# Interface mutations in a nanobody against a bacterial anti-sigma factor antagonist

A lysine in a short loop between helices marked one surface of the target, a bacterial anti-sigma factor antagonist, against which nanobody variants were compared. All structures and binding outcomes described here came from computation, not experiment.

Target sequence: MASDVTRFNIQTIDGVTIAKFIDNRILDEATIQVIGEQMYRLVDDHGLRKVVLDFESVEHLSSAALGKLINMKKKMDAAGGQLAMCSLRSELLKIFKVTKLTKVFDIHASVEKALKGF

Starting nanobody: EVQLLESGGGEVQPGGSLRLSCAASGFTFRVLVSSWYRQAPGKQREWVSEIIGGGYIFYAESVKGRFTISRDNAKNTLYLQMSSLRAEDTAVYYCAKLEISDQLDAKEHWGQGTLVTVKP

This is the structural model for those sequences.
């Protein structure tokens, strides 16, 4: 598990896995595919059921990246787990609001606030 | 280009049922949100129901338990099954879809609406 992280910095706090995106720009198709695969393996291969995705470093996302996030939520729900997101910059949060993804995702201002919901 | 065509409206008695359809075509990019709205005479347009992403469904409290949103991706058609209809459901019903470009530019598309009249 610990050796698999190349697109995420992984940290565990009180049984909750915090996966922090390393990439600033999640725009090109190859990067999006790798990020999606590594994110899905947290659930599929590593069996993690309490996950926070931390967007502190993320400056830009494409619509394809949003698709990967929606699929991650579906995967976590199917596994009976809990997924939260945190630290979205105001520009990105605006996109989640316009697309109404704030109704799909449990979004918090910080890691600390996200952890309170577990 | 993008065309949304609602159908299925009409007159119905209280307690009755109707099924609305929205046939869609002409999108260049991914549609992230498909929604139903309604507008009664003299009132503001009101959100009714939506499907977000690959299948997350939400309803306005006023219609929960009575209306069911669904879609047929092969026919590119959005549906609203309405049951237990009430006079307050009388409105023009609109289909709306949110298209998102690869640069995350969101564009909202609207149909022309279909009238539902629930007789007093």
């Amino acid at each position: 598990m610990a050796s698999d992280v190349t697109r995420f910095n992984i940290q565990t706090i009180d049984g909750v896995t915090i996966a922090k995106f390393i990439d600033n720009r999640i725009l090109d198709e190859a990067t999006i595919q790798v990020i999606g695969e590594q994110m899905y393996r947290l659930v599929d291969d590593h069996g993690l059921r309490k996950v926070v995705l931390d967007f502190e470093s993320v400056e830009h996302l494409s619509s394809a990246a949003l698709g990967k996030l929606i699929n991650m939520k579906k995967k976590m729900d199917a596994a009976g787990g809990q997924l939260a997101m945190c630290s979205l910059r105001s520009e990105l949060l605006k996109i989640f609001k316009v697309t109404k993804l704030t109704k799909v995702f449990d979004i918090h201002a910080s890691v600390e606030k996200a952890l309170k919901g577990f | 280009e993008v065309q949304l065509l609602e159908s299925g409206g009409g007159e119905v008695q209280p307690g009755g049922s109707l099924r609305l359809s929205c046939a869609a075509s002409g999108f260049t990019f991914r549609v992230l949100v498909s929604s139903w709205y309604r507008q009664a005479p003299g009132k503001q347009r009101e959100w009714v129901s939506e499907i977000i992403g690959g299948g997350y469904i939400f309803y306005a409290e006023s219609v929960k338990g009575r209306f069911t949103i669904s879609r047929d991706n092969a026919k590119n058609t959005l549906y609203l099954q309405m049951s237990s209809l009430r006079a307050e459901d009388t409105a023009v019903y609109y289909c709306a879809k949110l298209e998102i470009s690869d640069q995350l530019d969101a564009k909202e598309h609207w149909g022309q609406g279909t009238l539902v009249t629930v007789k007093p």

Each variant was made from the working design, the best sequence up to that point, and compared with it. All mutations were in the nanobody, whose binding loops are called CDR1 to CDR3. Numbering is sequential along each chain and follows no antibody scheme.

## Arginine 30 to tyrosine and isoleucine 100 to threonine

Arg30 in CDR1 and Ile100 in CDR3 had no assignable contacts, because the starting nanobody could not be placed reliably on the target. When it took on both mutations, the predicted result was essentially no change in binding. Placement stayed uncertain, and neither mutation was kept.

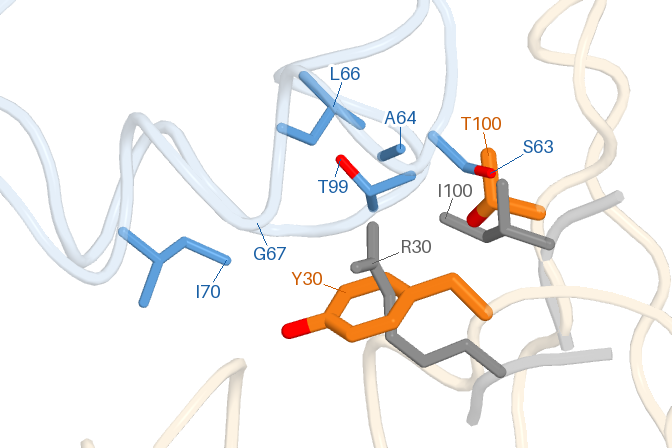
Arginine 30 to tyrosine and isoleucine 100 to threonine, with old side chains gray, new ones orange and target residues, including Leu66, Ile70 and Thr99, blue. In every panel, a dashed line is a polar contact in that particular model; some don't hold up in repeat predictions, and the text doesn't count them.

## Arginine 30 to serine and valine 33 to glutamine

Two CDR1 residues without known partners gave way to neutral polar ones. This variant was about equal to the working design in predicted binding. It too lacked a dependable pose and was set aside.

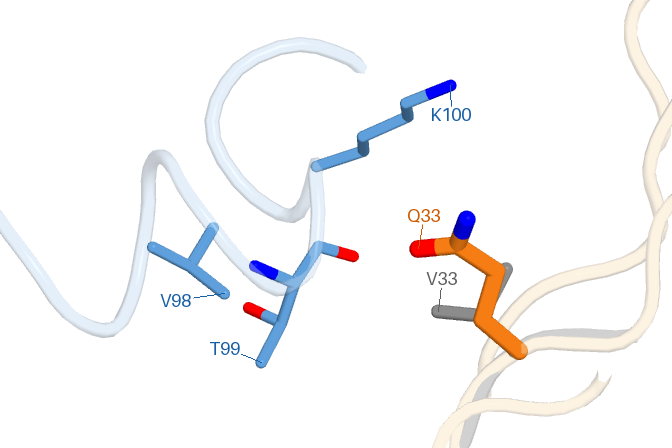
Valine 33 to glutamine, with target Val98, Thr99 and Lys100.

## Isoleucine 100 to arginine

A long, positively charged side chain replaced the still unplaced Ile100. With arginine present, the modelled hold on the target loosened. No trustworthy contacts were available to explain why.

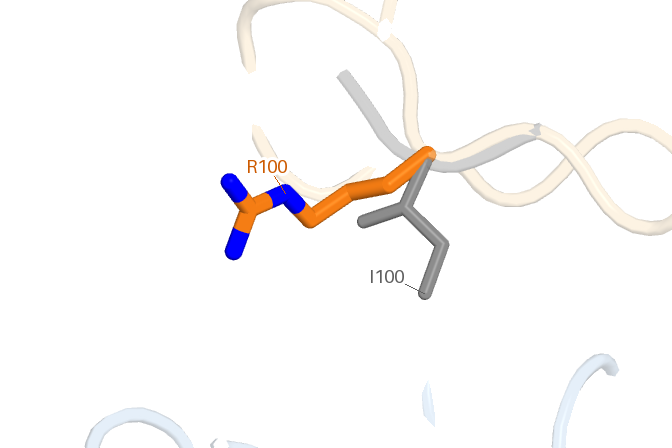
Isoleucine 100 to arginine, with the old binder overlaid on the new pose and no target residue near enough to draw.

## Phenylalanine 58 to glycine

This mutation removed an aromatic ring in CDR2 whose partners were undefined. The computed outcome was a complex of about the same stability. Its geometry remained unresolved, and Phe58 was retained.

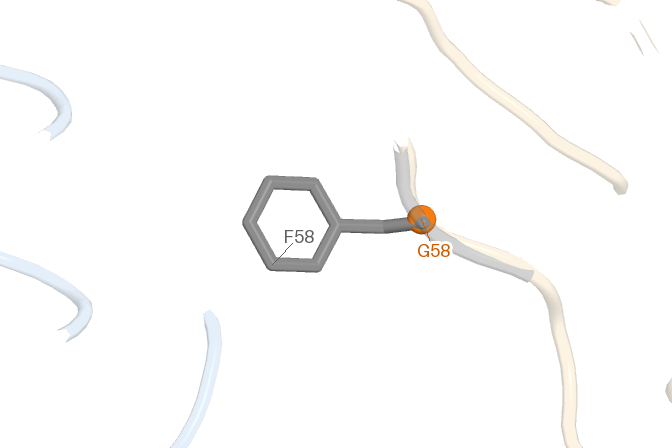
Phenylalanine 58 to glycine, with the old binder overlaid on the new pose and no target residue within drawing range.

## Glycine 54 to lysine and leucine 104 to glutamine

Neither Gly54 in CDR2 nor Leu104 in CDR3 had established contacts. Giving the binder both polar replacements resulted in a predicted loss of binding. Without a credible pose, the cause could not be traced.

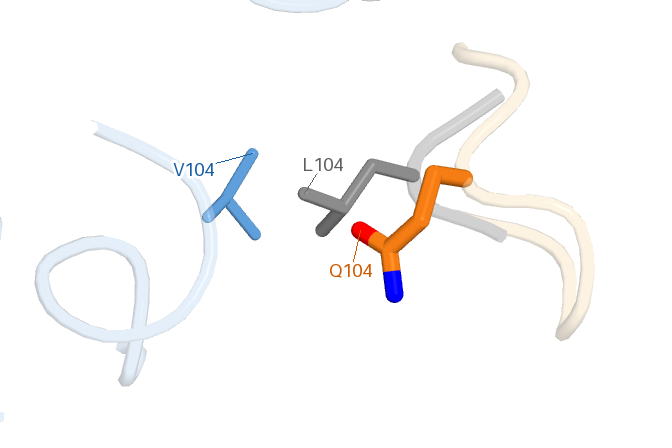
Leucine 104 to glutamine near target Val104, with the old binder overlaid on the new pose.

## Tyrosine 56 to aspartate and phenylalanine 58 to aspartate

Short acidic side chains replaced two CDR2 aromatics of undetermined role. The variant was a weaker predicted binder than the working design. Although the target carried several lysines, the added negative charge produced no settled pose.

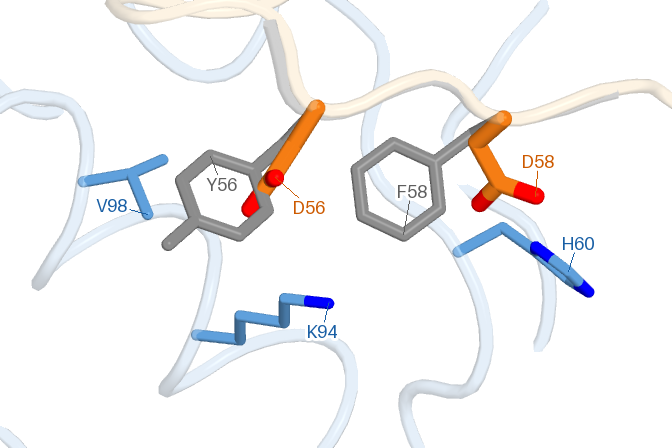
Tyrosine 56 and phenylalanine 58 to aspartate near target His60, Lys94 and Val98, with the old binder overlaid on the new pose.

## Glycine 54 to tryptophan

Gly54, with no defined partner, became the largest amino acid. With tryptophan in place, the predicted grip slackened. The pose was again uncertain, but since the Lys54 variant had also lost ground, CDR2 may have needed the small size or backbone freedom of glycine.

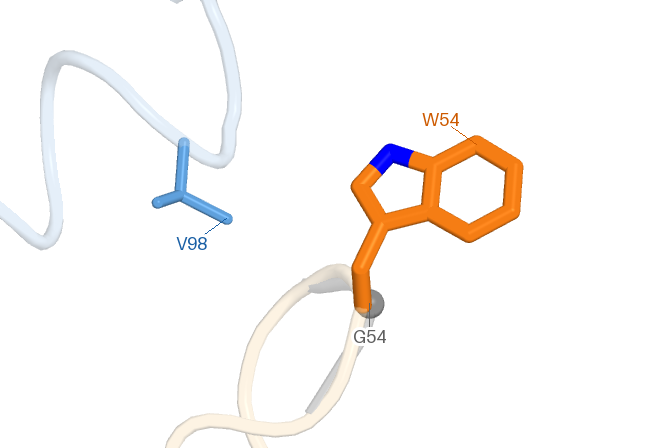
Glycine 54 to tryptophan near target Val98, with the old binder overlaid on the new pose.

## Glycine 53 to methionine and isoleucine 100 to leucine

These mutations added a hydrophobic side chain to CDR2 and shifted a side-chain branch in CDR3, at positions with no assigned contacts. The outcome was a large predicted stabilization of the complex, and the variant became the working design.

The nanobody now adopted a well-defined pose. Met53 rested on target Leu66 and Ile70, while Leu100 only grazed target Ser63, Leu66, Ile95 and Thr99. Covering a hydrophobic helix surface with methionine plausibly helped to anchor the binder, although neither mutation was tested alone.

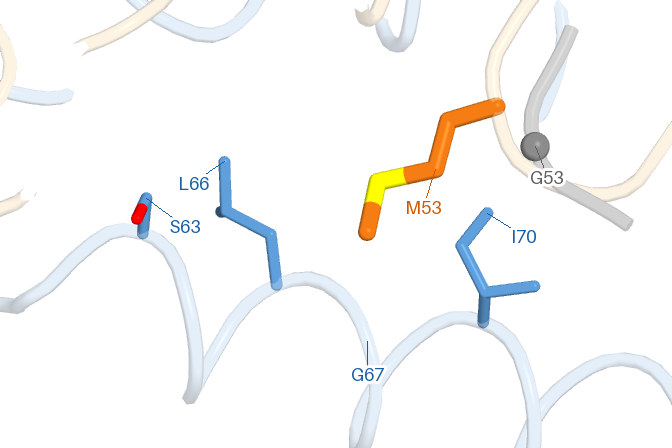
Glycine 53 to methionine, with target Ser63, Leu66, Gly67 and Ile70.

## Phenylalanine 58 to glutamine and leucine 104 to isoleucine

Phe58 lay against target Lys103, and Leu104 against target Leu61, Ser62, Ser63 and Ile95. When the binder took on both mutations, the result was a large loss of predicted binding. The defined pose disappeared, perhaps because the ring was missing, or because isoleucine, which branches nearer the backbone, fitted poorly.

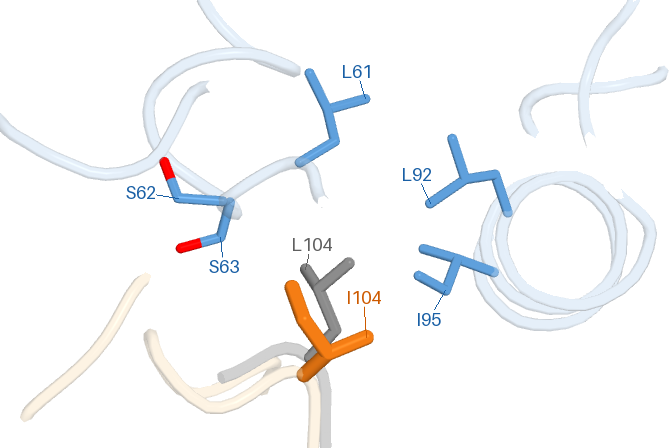
Leucine 104 to isoleucine, with target Leu61, Ser62, Ser63, Leu92 and Ile95.

## Tyrosine 56 to lysine and leucine 100 to valine

Tyr56 contacted target Ile70, Lys74 and Val104, whereas Leu100 made only its glancing contacts. This variant was a far weaker predicted binder than the working design. It bound in a different modelled pose, with Lys56 forming a salt bridge to target Glu91 and Val100 meeting target Ile70. Lysine probably suited the tyrosine's hydrophobic, positively charged surroundings poorly, though valine may have contributed.

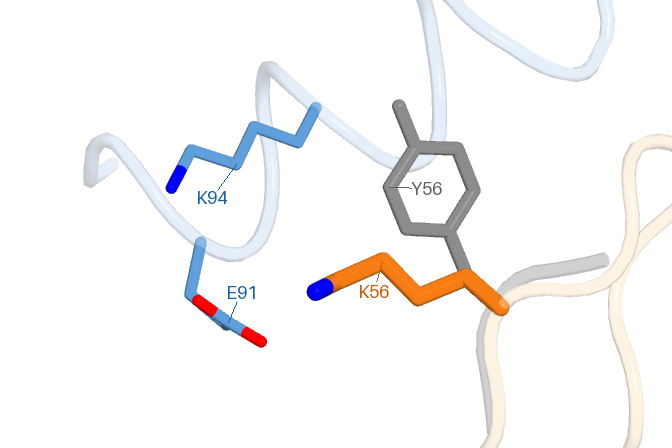
Tyrosine 56 to lysine near target Glu91 and Lys94, with the old binder overlaid on the new pose.

## Glutamate 50 to aspartate and leucine 104 to tyrosine

Glu50 in CDR2 touched target Lys100 and formed a salt bridge with target Lys103, while Leu104 occupied the patch around target Leu61 and Ile95. With both mutations present, the computed hold loosened.

The shorter Asp50 paired with target Lys100 instead. Tyr104 hydrogen-bonded to the backbone of target Leu61 and Ser62 and reached target Leu92, but lost target Ser63. These new interactions apparently failed to repay the cost of one or both mutations.

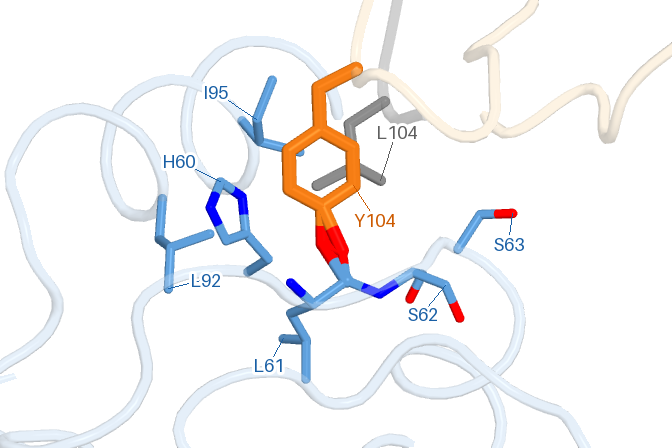
Leucine 104 to tyrosine, with target residues including Leu61, Ser62, Leu92 and Ile95.

## Valine 33 to alanine and isoleucine 52 to valine

Val33 leaned on target Thr99 and Lys100, and Ile52 in CDR2 met the same lysine. The outcome of shortening both was a strongly destabilized complex in the model. No reliable pose remained, suggesting that close packing around this lysine helped to seat the nanobody.

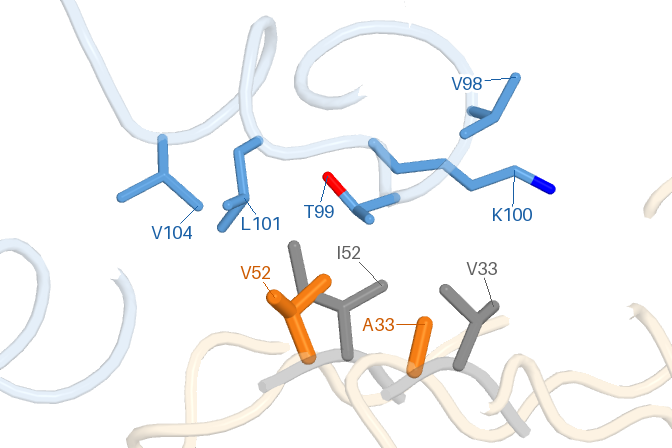
Valine 33 to alanine and isoleucine 52 to valine, with target residues including Thr99, Lys100 and Leu101.

## Glutamate 50 to serine and methionine 53 to leucine

Glu50 supplied the salt bridge to target Lys103, and Met53 covered target Leu66 and Ile70. Introducing serine and leucine resulted in improved predicted binding, and both were carried forward.

Ser50 still touched target Lys100 but made no salt bridge, Leu53 kept the methionine's partners, and nanobody Trp47 gained contact with target Lys100. Leucine may have covered the patch with less flexibility to lose, and serine may have eased crowding, but their contributions were not separated.

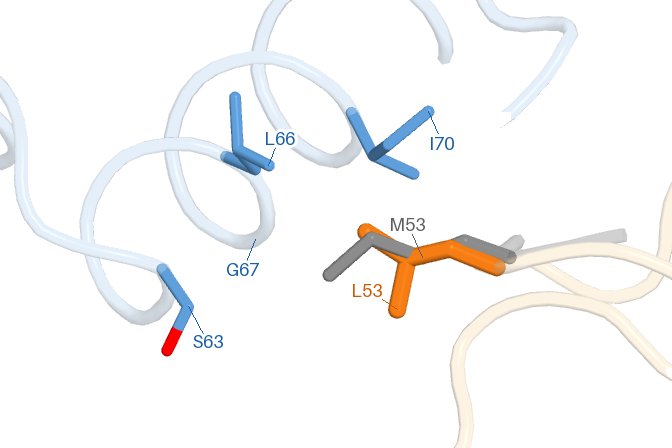
Methionine 53 to leucine, with target Ser63, Leu66, Gly67 and Ile70.

## Phenylalanine 58 to tyrosine

This mutation added a hydroxyl to the ring lying against target Lys103. The variant was a much weaker predicted binder than the working design. It could no longer be placed reliably, possibly because the hydroxyl lacked room or a hydrogen-bond partner. Glycine here had probably seemed harmless because the starting design had no settled interface to lose.

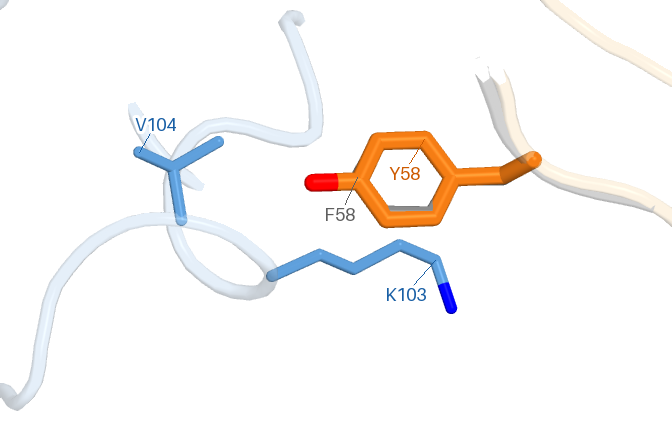
Phenylalanine 58 to tyrosine near target Lys103 and Val104, with the variant overlaid on the earlier design's pose.

## Valine 33 to isoleucine

Val33, in contact with target Thr99 and Lys100, was lengthened by one carbon. With isoleucine present, the modelled hold weakened sharply. The pose became uncertain, as it had in the Ala33 double variant, suggesting a space closely matched to valine.

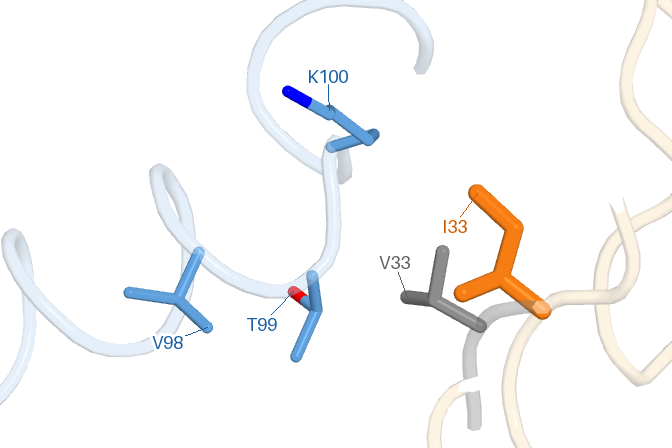
Valine 33 to isoleucine, with target Val98, Thr99 and Lys100.

## Isoleucine 52 to phenylalanine and aspartate 102 to proline

Ile52 pressed against target Lys100, while Asp102 in CDR3 only brushed target Leu61, Ser62 and Ser63. The predicted outcome was a greatly destabilized complex. No dependable pose survived, and this pair alone could not distinguish the effect of a bulkier ring from that of a stiffer loop.

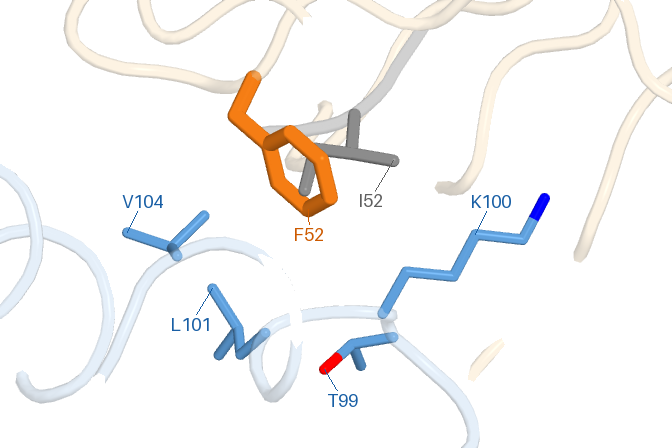
Isoleucine 52 to phenylalanine, with target Thr99, Lys100, Leu101 and Val104.

## Leucine 104 to tyrosine

Leu104, still against target Leu61, Ser62, Ser63 and Ile95, was now mutated alone. When the binder took on tyrosine, the result was a large loss of predicted binding. Tyr104 hydrogen-bonded to the backbone of target Leu61 and again traded target Ser63 for Leu92, while nanobody Val33 lost contact with target Lys100. The larger ring may have nudged the binder out of its seat.

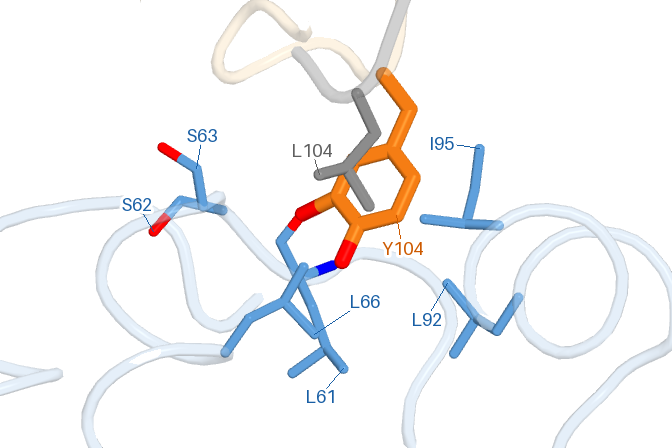
Leucine 104 to tyrosine, with target residues including Leu61, Ser63, Leu92 and Ile95.

## Aspartate 102 to proline

Asp102, which skimmed target Leu61, Ser62 and Ser63, was replaced with Ile52 left intact. This variant was a stronger predicted binder than the working design and succeeded it.

The Pro102 backbone hydrogen-bonded to target Ser62 and to the backbone of target Ser63, although nanobody Trp47 lost contact with target Lys100 and nanobody Leu104 with target Ser62. Proline probably held CDR3 in a shape suited to those bonds. By inference, Phe52 was the likelier cause of the loss in the earlier pair.

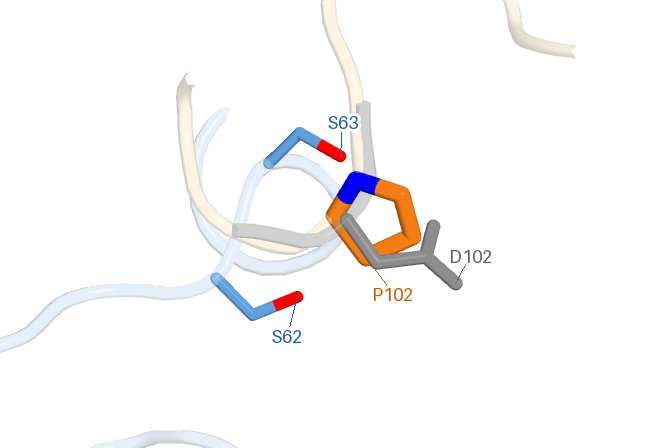
Aspartate 102 to proline, with target Ser62 and Ser63.

## The final design and the target's preferences

The Pro102 variant was the best overall and far surpassed the start in predicted binding. It carried glutamate 50 to serine, glycine 53 to leucine (by way of methionine), isoleucine 100 to leucine and aspartate 102 to proline.

Final nanobody: EVQLLESGGGEVQPGGSLRLSCAASGFTFRVLVSSWYRQAPGKQREWVSSIILGGYIFYAESVKGRFTISRDNAKNTLYLQMSSLRAEDTAVYYCAKLELSPQLDAKEHWGQGTLVTVKP

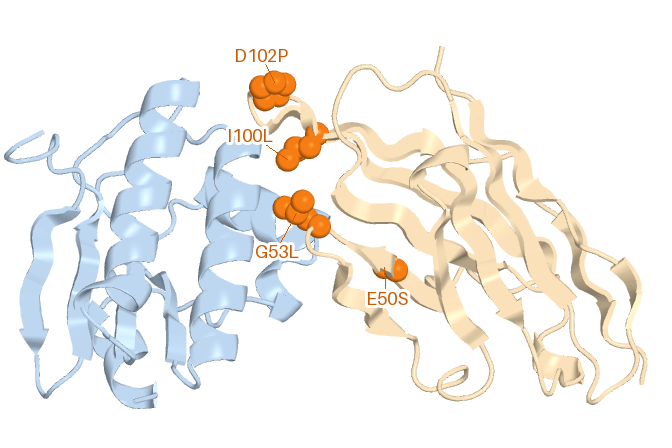
The final complex, with the target pale blue, the binder pale orange and side chains that differ from the start as orange spheres.

The predictions favored closely fitted, mostly hydrophobic side chains, even around the target's lysines, whose long hydrocarbon stems offer packing surface. Nanobody Val33, Ile52 and a small Ser50 surrounded target Lys100, with Leu32 on target Thr99 and Phe58 on target Lys103. An aliphatic residue at nanobody position 53 covered target Leu66 and Ile70. Beside it, the aromatic Tyr56 spanned target Ile70, Lys74 and Val104, and the Gly54 backbone hydrogen-bonded to target Lys74.

In CDR3, the favored design placed Leu98 on target Val98, and Leu100 and Leu104 around target Ser63 and Ile95. The backbone of nanobody Ser101 and Pro102 supplied hydrogen bonds to target Ser62 and Ser63.

The predictions argued against enlarging nanobody Val33, putting tyrosine at positions 58 or 104 and, less directly, resizing Ile52, replacing Gly54 or placing charge at positions 56 or 100. They favored preserving the fit over gaining a salt bridge or hydrogen bond at its expense.